# Side-chain swaps in a nanobody against an ArsR family regulator

The target is an ArsR family transcriptional regulator from Streptomycetaceae, possibly a single domain of it.

Target sequence: MDFRITAEEEAFVFRLAELLDDGTQPLETQLVEELGPDIRQQLEGLKAKGWILVREAADGMMVVDLTGPAWKAVRSRRDVGR

Starting nanobody, numbered sequentially along the chain: QVQLQESGGGLVQAGGSLRLSCTTSGRTDSIYELSWFRQAPGEEREFVGAIRGRDGNTYYADSVKGRFTISRDNAKNTFYLQMNSLKTEDTAVYYCAAELPNADGTSLEDYYWGQGTQVTVSS

The two are predicted to dock like this:
């Protein structure tokens, strides 16, 4: 996993973590409605960096979870500030 | 890979209870999620509920919430579906299915399926 992410990617990861903690596995089209049109590129970037676990659905990419290392990194960043 | 075998199906009266088992073998420590599905004749396969491998959290379809409970026994590599307050519309073949990550851990592969076990609820 690549721990180097931009501030925009970090905010997106924290939002994904909130949705996943609430029991939602967000679909790309749902994220576009909430967060705007550049979602696919952001998801592909996080996938390539090893932050998200995905499933390809007929209507786009679904985020099924963060990876184990990503959960540890998210919790560490929440605890120590940014 | 992973192999799955369901057991515990049978005939039960409405209002009764039944517990299904799904025994797993192979890459059992890599299971991301274990799900139960059901299919009545002439209908599409319907999601029943699932248990997350990472944290043991459970999710259920609305039609079974409050009546069905999924649990696991790691020592036996077995997952359970406890079905209470059974109704005739619960009659179906029940399948367990497992999702595992691909080799690089970034995407889930298709489900691995068991062969199914018949549950028949009589009035």
């Amino acid at each position: 996993m690549d721990f180097r992410i931009t501030a925009e990617e970090e905010a997106f990861v924290f939002r994904l973590a909130e949705l996943l903690d609430d029991g939602t596995q967000p679909l790309e089209t749902q994220l576009v409605e909430e967060l705007g049109p550049d979602i696919r590129q952001q998801l592909e970037g996080l996938k390539a960096k090893g932050w998200i676990l995905v499933r390809e659905a007929a209507d786009g990419m679904m985020v099924v979870d963060l990876t184990g290392p990503a959960w540890k990194a998210v919790r560490s960043r929440r605890d120590v500030g940014r | 890979q992973v192999q799955l075998q369901e057991s515990g199906g049978g005939l039960v009266q409405a209002g009764g209870s039944l517990r299904l088992s799904c025994t797993t073998s192979g890459r059992t420590d890599s299971i991301y999620e274990l799900s139960w599905f059901r299919q009545a004749p002439g209908e599409e396969r319907e999601f029943v509920g699932a248990i997350r491998g990472r944290d043991g959290n459970t999710y259920y379809a609305d039609s079974v919430k409050g009546r069905f409970t999924i649990s696991r026994d790691n020592a036996k590599n077995t997952f359970y579906l406890q079905m209470n307050s059974l109704k005739t519309e619960d009659t179906a073949v029940y399948y367990c299915a497992a999702e595992l990550p691909n080799a690089d851990g970034t995407s889930l592969e298709d489900y691995y399926w068991g062969q199914g076990t018949q549950v028949t609820v009589s009035s």

All structures and binding effects described here are computed predictions, not measurements.

## Step 1: Thr106→Ser

Does Thr106→Ser, in the binder's CDR3 loop, enhance binding to the target?

Prediction: No, it reduces binding. Thr106 rests against target Lys47 and forms a backbone hydrogen bond with target Val54. Serine could make the same bond but lacks a methyl group, so lost packing may be the cost. The variant has no reliable pose to confirm this. The starting design remains the template, the best design so far on which each swap is made.

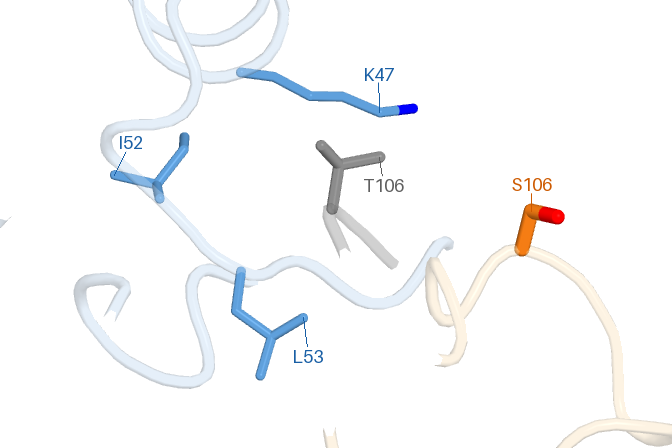
Thr106→Ser overlaid on the starting pose, with the old side chain gray, the new one orange, and target Lys47, Ile52 and Leu53 blue. Throughout, dashed lines are the polar contacts of just the one model drawn; some don't hold up in repeat predictions, and the text doesn't count them.

## Step 2: Arg52→Tyr

What does Arg52→Tyr, in CDR2, do to the interaction?

Prediction: It loosens the interaction. Binder Arg52 only grazes target Gln25 and Asp65, yet the tyrosine variant cannot be placed with confidence. A long, positively charged side chain may suit the surroundings of Asp65 better than a neutral ring does. Arg52 stays.

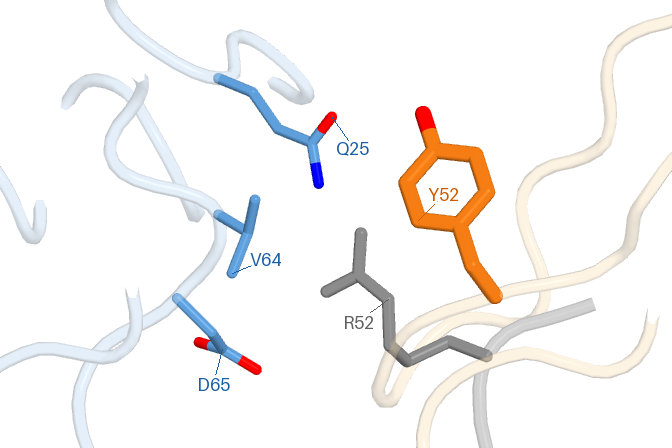
Arg52→Tyr beside target Gln25, Val64 and Asp65.

## Step 3: Arg52→Lys and Pro101→Leu

Do Arg52→Lys in CDR2 and Pro101→Leu in CDR3 together raise, lower or preserve binding?

Prediction: They lower it. Both original residues make only glancing contact, Arg52 with target Gln25 and Asp65, and Pro101 with target Leu53. Lysine keeps the charge but changes its shape, while losing proline may relax the loop. With no dependable pose and two swaps at once, the cause is unresolved. Neither is kept.

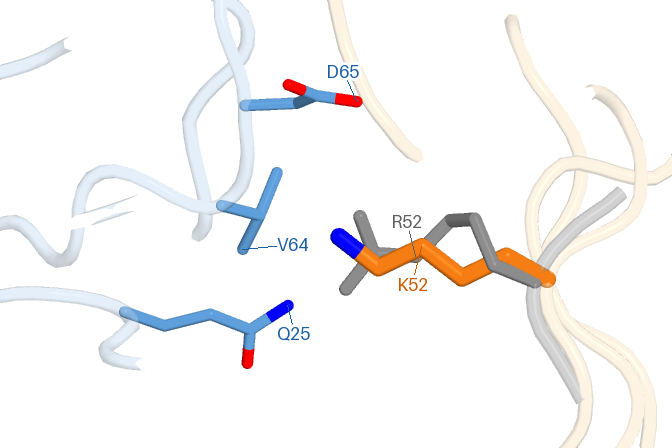
Arg52→Lys overlaid on the template's pose, near target Gln25, Val64 and Asp65.

## Step 4: Ser107→Thr

How would Ser107→Thr, in CDR3, change the interaction?

Prediction: It would strengthen it. Serine hydrogen-bonds to target Lys47, whereas threonine instead packs against Val54 on a target strand. The added methyl group plausibly supplies a useful nonpolar contact while leaving a hydroxyl available. Thr107 joins the template.

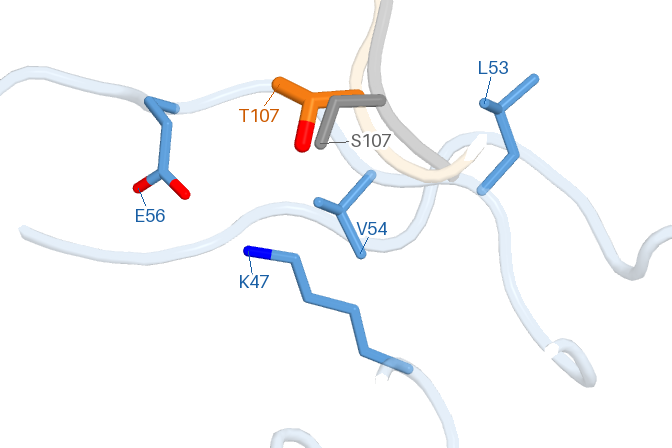
Ser107→Thr among target Lys47, Leu53, Val54 and Glu56.

## Step 5: Thr106→Tyr and Tyr111→Pro

Does the CDR3 pair Thr106→Tyr and Tyr111→Pro enhance binding?

Prediction: Yes, it enhances binding. Tyr106 keeps the packing on target Lys47 and the backbone bond to Val54, and also reaches target Gly50, Leu53 and Thr67. Binder position 111 has no lasting target contact before or after.

Nearby, target Lys47 gains a salt bridge from binder Asp104 and a hydrogen bond from binder Thr107, while binder Leu108 loses its packing on target Leu53. The ring's wider coverage is a plausible contributor, but this step cannot divide the credit. Both swaps enter the template.

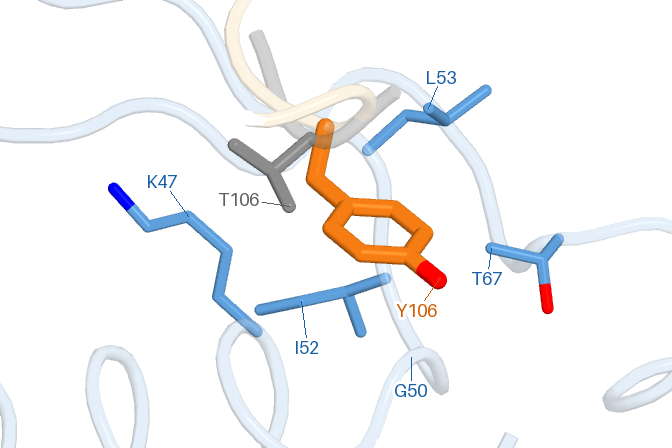
Thr106→Tyr with target Lys47, Gly50, Ile52, Leu53 and Thr67.

## Step 6: Tyr32→Ile

What does Tyr32→Ile, in CDR1, do to the interaction?

Prediction: It loosens the interaction greatly. Binder Tyr32 lies across the target strand residues Leu53, Val64 and Asp65, and hydrogen-bonds to Asp65. With isoleucine, no convincing pose emerges. It is hydrophobic, but its short, branched shape probably cannot span the surface the ring covers. Tyr32 stays.

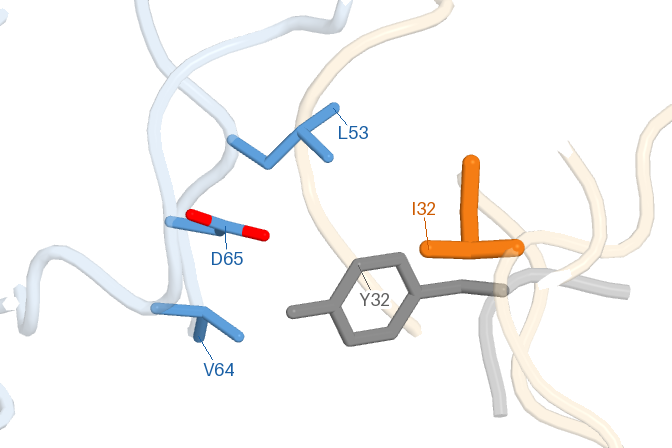
Tyr32→Ile facing target Leu53, Val64 and Asp65.

## Step 7: Tyr32→Phe

Does Tyr32→Phe raise, lower or preserve binding?

Prediction: It roughly preserves it. Phenylalanine gives up the hydrogen bond but still covers target Leu53, Val64 and Asp65, and binder Arg54 picks up contact with target Trp71. This suggests that the ring matters more than its hydroxyl. With no clear gain, the template keeps tyrosine.

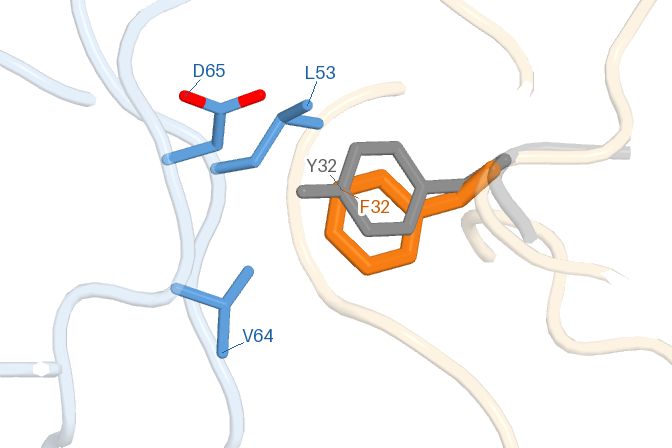
Tyr32→Phe beside target Leu53, Val64 and Asp65.

## Step 8: Tyr106→Ile

How would Tyr106→Ile, in CDR3, change the interaction?

Prediction: It would weaken it sharply. Tyr106 spans a patch where the target's helical Lys47, strand residue Leu53 and loop residues Gly50 and Thr67 come together. The isoleucine variant has no trustworthy pose. A compact, branched side chain probably cannot lie across this patch as a flat ring can. The template is unchanged.

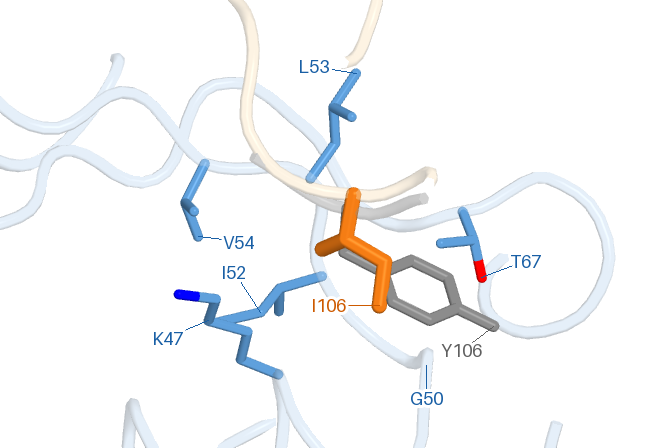
Tyr106→Ile with target Lys47, Gly50, Leu53, Val54 and Thr67.

## Step 9: Tyr32→Asn

Does Tyr32→Asn, in CDR1, enhance binding?

Prediction: No, it reduces binding greatly. Asparagine could in principle hydrogen-bond to target Asp65, as tyrosine does, but it offers little nonpolar surface to target Leu53 and Val64. The variant cannot be positioned reliably, which fits the idea that a polar group alone is insufficient here. The swap is dropped.

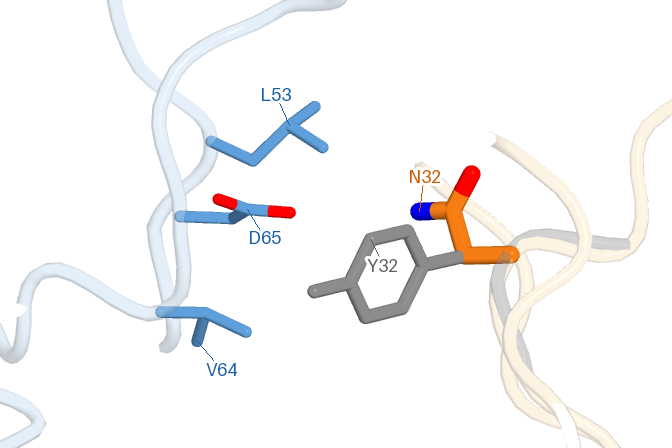
Tyr32→Asn overlaid on the template's pose, with target Leu53, Val64 and Asp65.

## Step 10: Tyr32→Leu and Arg54→Lys

What do Tyr32→Leu in CDR1 and Arg54→Lys in CDR2 do to the interaction?

Prediction: They loosen it severely. Both original residues engage target Asp65, Tyr32 through packing and a hydrogen bond, and Arg54 through a salt bridge. Leucine lacks the ring, and lysine keeps the charge without arginine's broad hydrogen-bonding tip. The resulting pose is uncertain, and either swap or both could be responsible. Neither is carried forward.

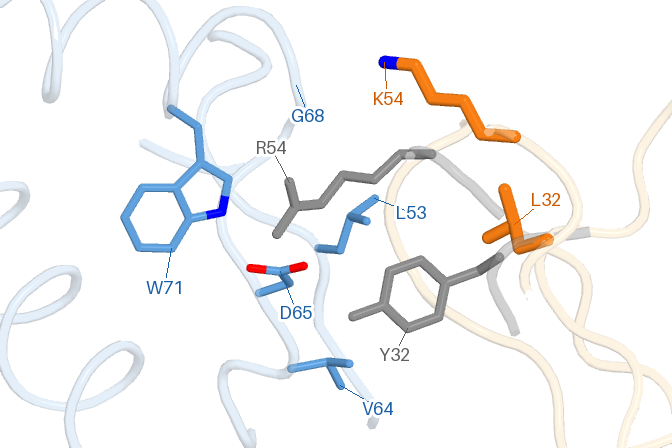
Tyr32→Leu and Arg54→Lys near target Leu53, Val64, Asp65, Gly68 and Trp71.

## Step 11: Tyr106→Phe

Does Tyr106→Phe, in CDR3, raise, lower or preserve binding?

Prediction: It leaves binding about the same. Phenylalanine retains the packing on target Lys47, Gly50, Leu53 and Thr67, along with the backbone bond to Val54. Binder Arg54 also settles against target Trp71. Set beside step 8, this points to the ring as the useful feature and the hydroxyl as dispensable. The template keeps Tyr106.

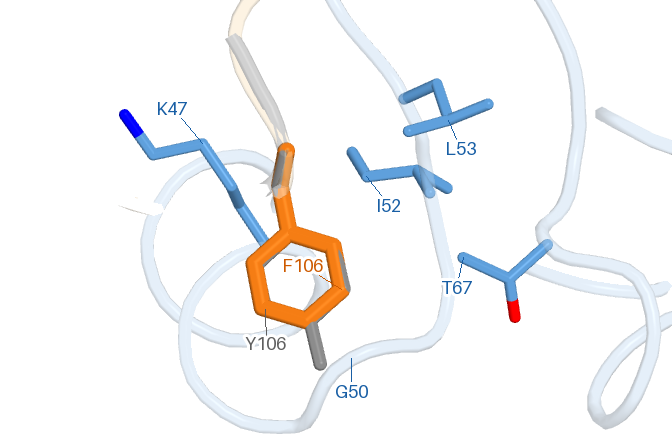
Tyr106→Phe among target Lys47, Gly50, Ile52, Leu53 and Thr67.

## Step 12: Tyr32→Ile and Tyr106→Thr

How would Tyr32→Ile combined with Tyr106→Thr change the interaction?

Prediction: It would weaken it greatly. The binder loses two rings that both touch target Leu53, one in CDR1 and one in CDR3, and no clear pose remains. Tyr32→Ile is already very costly alone, so this result cannot show how much the return to threonine adds. Both tyrosines stay.

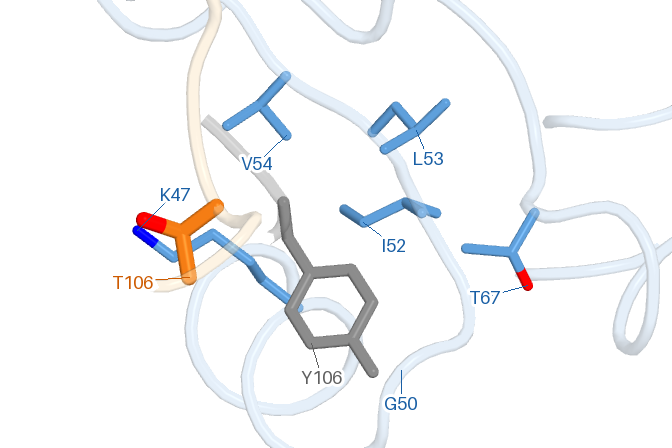
Tyr106→Thr overlaid on the template's pose, near target Lys47, Gly50, Leu53, Val54 and Thr67.

## Step 13: Gly105→Glu

Does Gly105→Glu, in CDR3, enhance binding?

Prediction: No, it reduces binding. Glycine and glutamate each just brush target Leu53, so the contacts do not explain the loss. Glycine permits backbone angles that other residues resist, and the loop may need that freedom between binder Asp104 and Tyr106. Gly105 stays.

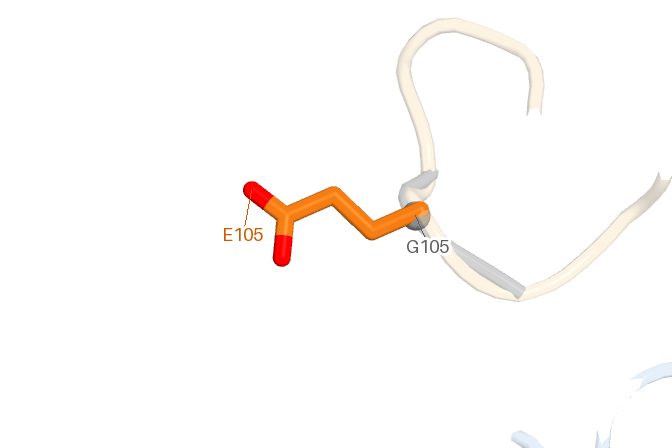
Gly105→Glu, with no target residue close enough to be drawn.

## Step 14: Leu108→Trp

What does Leu108→Trp, in CDR3, do to the interaction?

Prediction: It loosens the interaction drastically. Leu108 pairs its backbone with target Val54 and tucks its side chain against target Arg55 and Val64. The tryptophan variant yields no credible pose. Its much larger side chain may not fit without prying the paired backbones apart. The template keeps leucine.

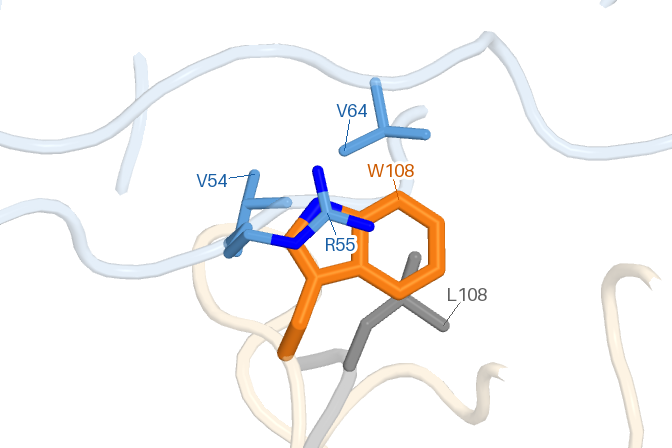
Leu108→Trp overlaid on the template's pose, beside target Val54, Arg55 and Val64.

## Step 15: Tyr32→Asp and Leu108→Ile

Do Tyr32→Asp in CDR1 and Leu108→Ile in CDR3 raise, lower or preserve binding?

Prediction: They lower it greatly. Aspartate removes the ring and would put a negative charge near target Asp65. Isoleucine moves a branch closer to the stretch of binder backbone that pairs with target Val54. Either could hurt, but there is no secure pose and neither swap is tried alone. Both are discarded.

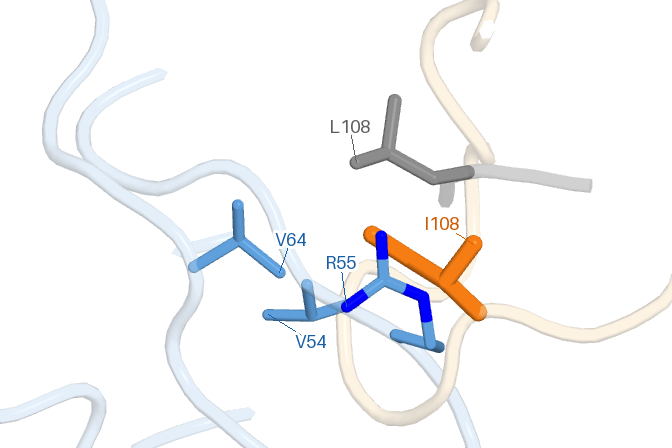
Leu108→Ile overlaid on the template's pose, with target Val54, Arg55 and Val64.

## Step 16: Glu33→Leu

How would Glu33→Leu, in CDR1, change the interaction?

Prediction: It would strengthen it. Neither side chain makes steady contact with the target, so the effect appears indirect. Binder Arg54 gains packing on target Trp71, while binder Arg52 loses a salt bridge that it makes with target Asp65 in the template.

The Trp71 contact also appears in steps 7 and 11 without benefit, so it is not a full explanation. Removing a charge next to binder Tyr32 may help the surrounding loops settle. Leu33 joins the template.

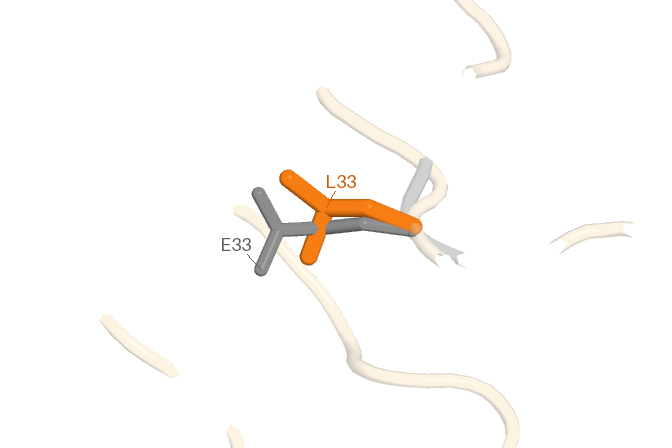
Glu33→Leu, with no target residue near enough to be shown.

## Step 17: Arg54→Ile

Does Arg54→Ile, in CDR2, enhance binding?

Prediction: No, it reduces binding. Arginine forms a salt bridge with target Asp65 and leans on Trp71 in a target helix. Isoleucine, shorter and uncharged, only skims target Asp65, Leu66 and Trp71. Binder Arg52 regains its salt bridge with Asp65, but this apparently does not make up the loss. Arg54 stays.

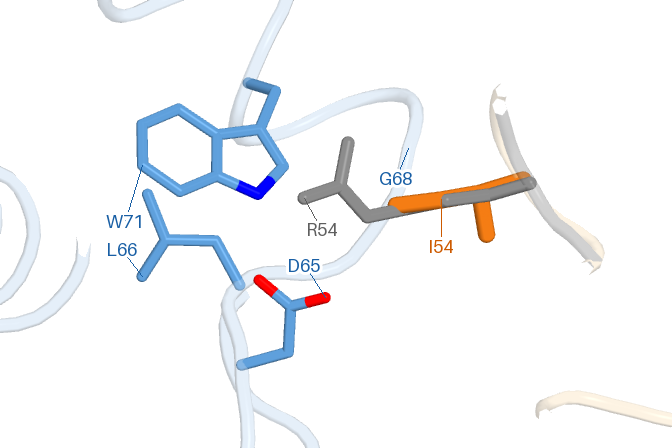
Arg54→Ile near target Asp65, Leu66, Gly68 and Trp71.

## Step 18: Tyr32→Gln

What does Tyr32→Gln, in CDR1, do to the interaction?

Prediction: It loosens the interaction greatly. Glutamine reaches farther than asparagine, but this variant also lacks a well-defined pose. A flexible polar chain seems a poor substitute for a ring lying over target Leu53, Val64 and Asp65. The template keeps Tyr32.

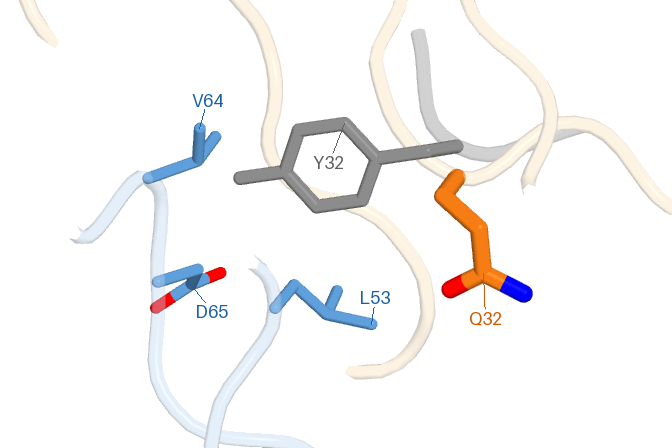
Tyr32→Gln facing target Leu53, Val64 and Asp65.

## The final design

The best design is the template from step 16, carrying Glu33→Leu, Thr106→Tyr, Ser107→Thr and Tyr111→Pro. It is predicted to bind far better than the starting nanobody, with moderate confidence in the modelled interface.

Final sequence: QVQLQESGGGLVQAGGSLRLSCTTSGRTDSIYLLSWFRQAPGEEREFVGAIRGRDGNTYYADSVKGRFTISRDNAKNTFYLQMNSLKTEDTAVYYCAAELPNADGYTLEDPYWGQGTQVTVSS

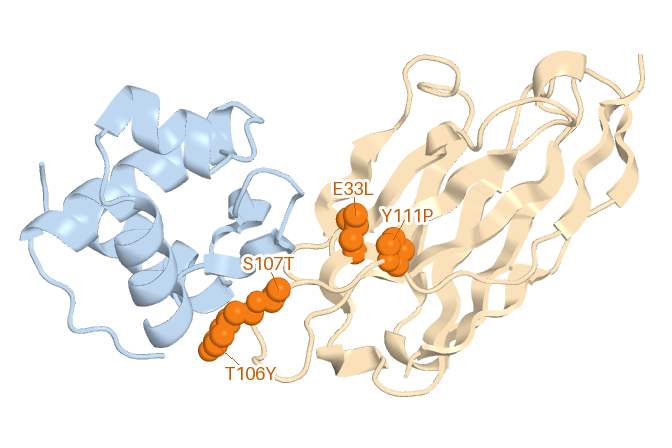
The whole final complex, with the target pale blue, the binder pale orange and the side chains that differ from the start as orange spheres.

## What this target wants from a binder

The predictions favor aromatic rings at binder positions 32 and 106. In the final model, the first covers target Leu53, Val64 and Asp65, and the second covers target Lys47, Gly50 and Thr67. Tyrosine and phenylalanine do about equally well at either site.

They also favor a CDR3 whose backbone pairs with target Val54 through positions 106 and 108. Threonine at 107 packs on that valine and hydrogen-bonds to target Lys47, while leucine at 108 fits against target Arg55 and Val64. Binder Glu109 adds a backbone hydrogen bond to Arg55.

Complementary charges surround this core: binder Arg54 meets target Asp65, binder Glu99 meets target Arg55, and binder Asp104 meets target Lys47, although only the first pairing is probed by swaps. Away from direct contact, leucine is favored over glutamate at binder position 33.

The predictions argue against replacing either ring with a smaller, nonaromatic side chain. They also disfavor tryptophan at binder position 108, glutamate at 105, tyrosine at 52 and isoleucine at 54.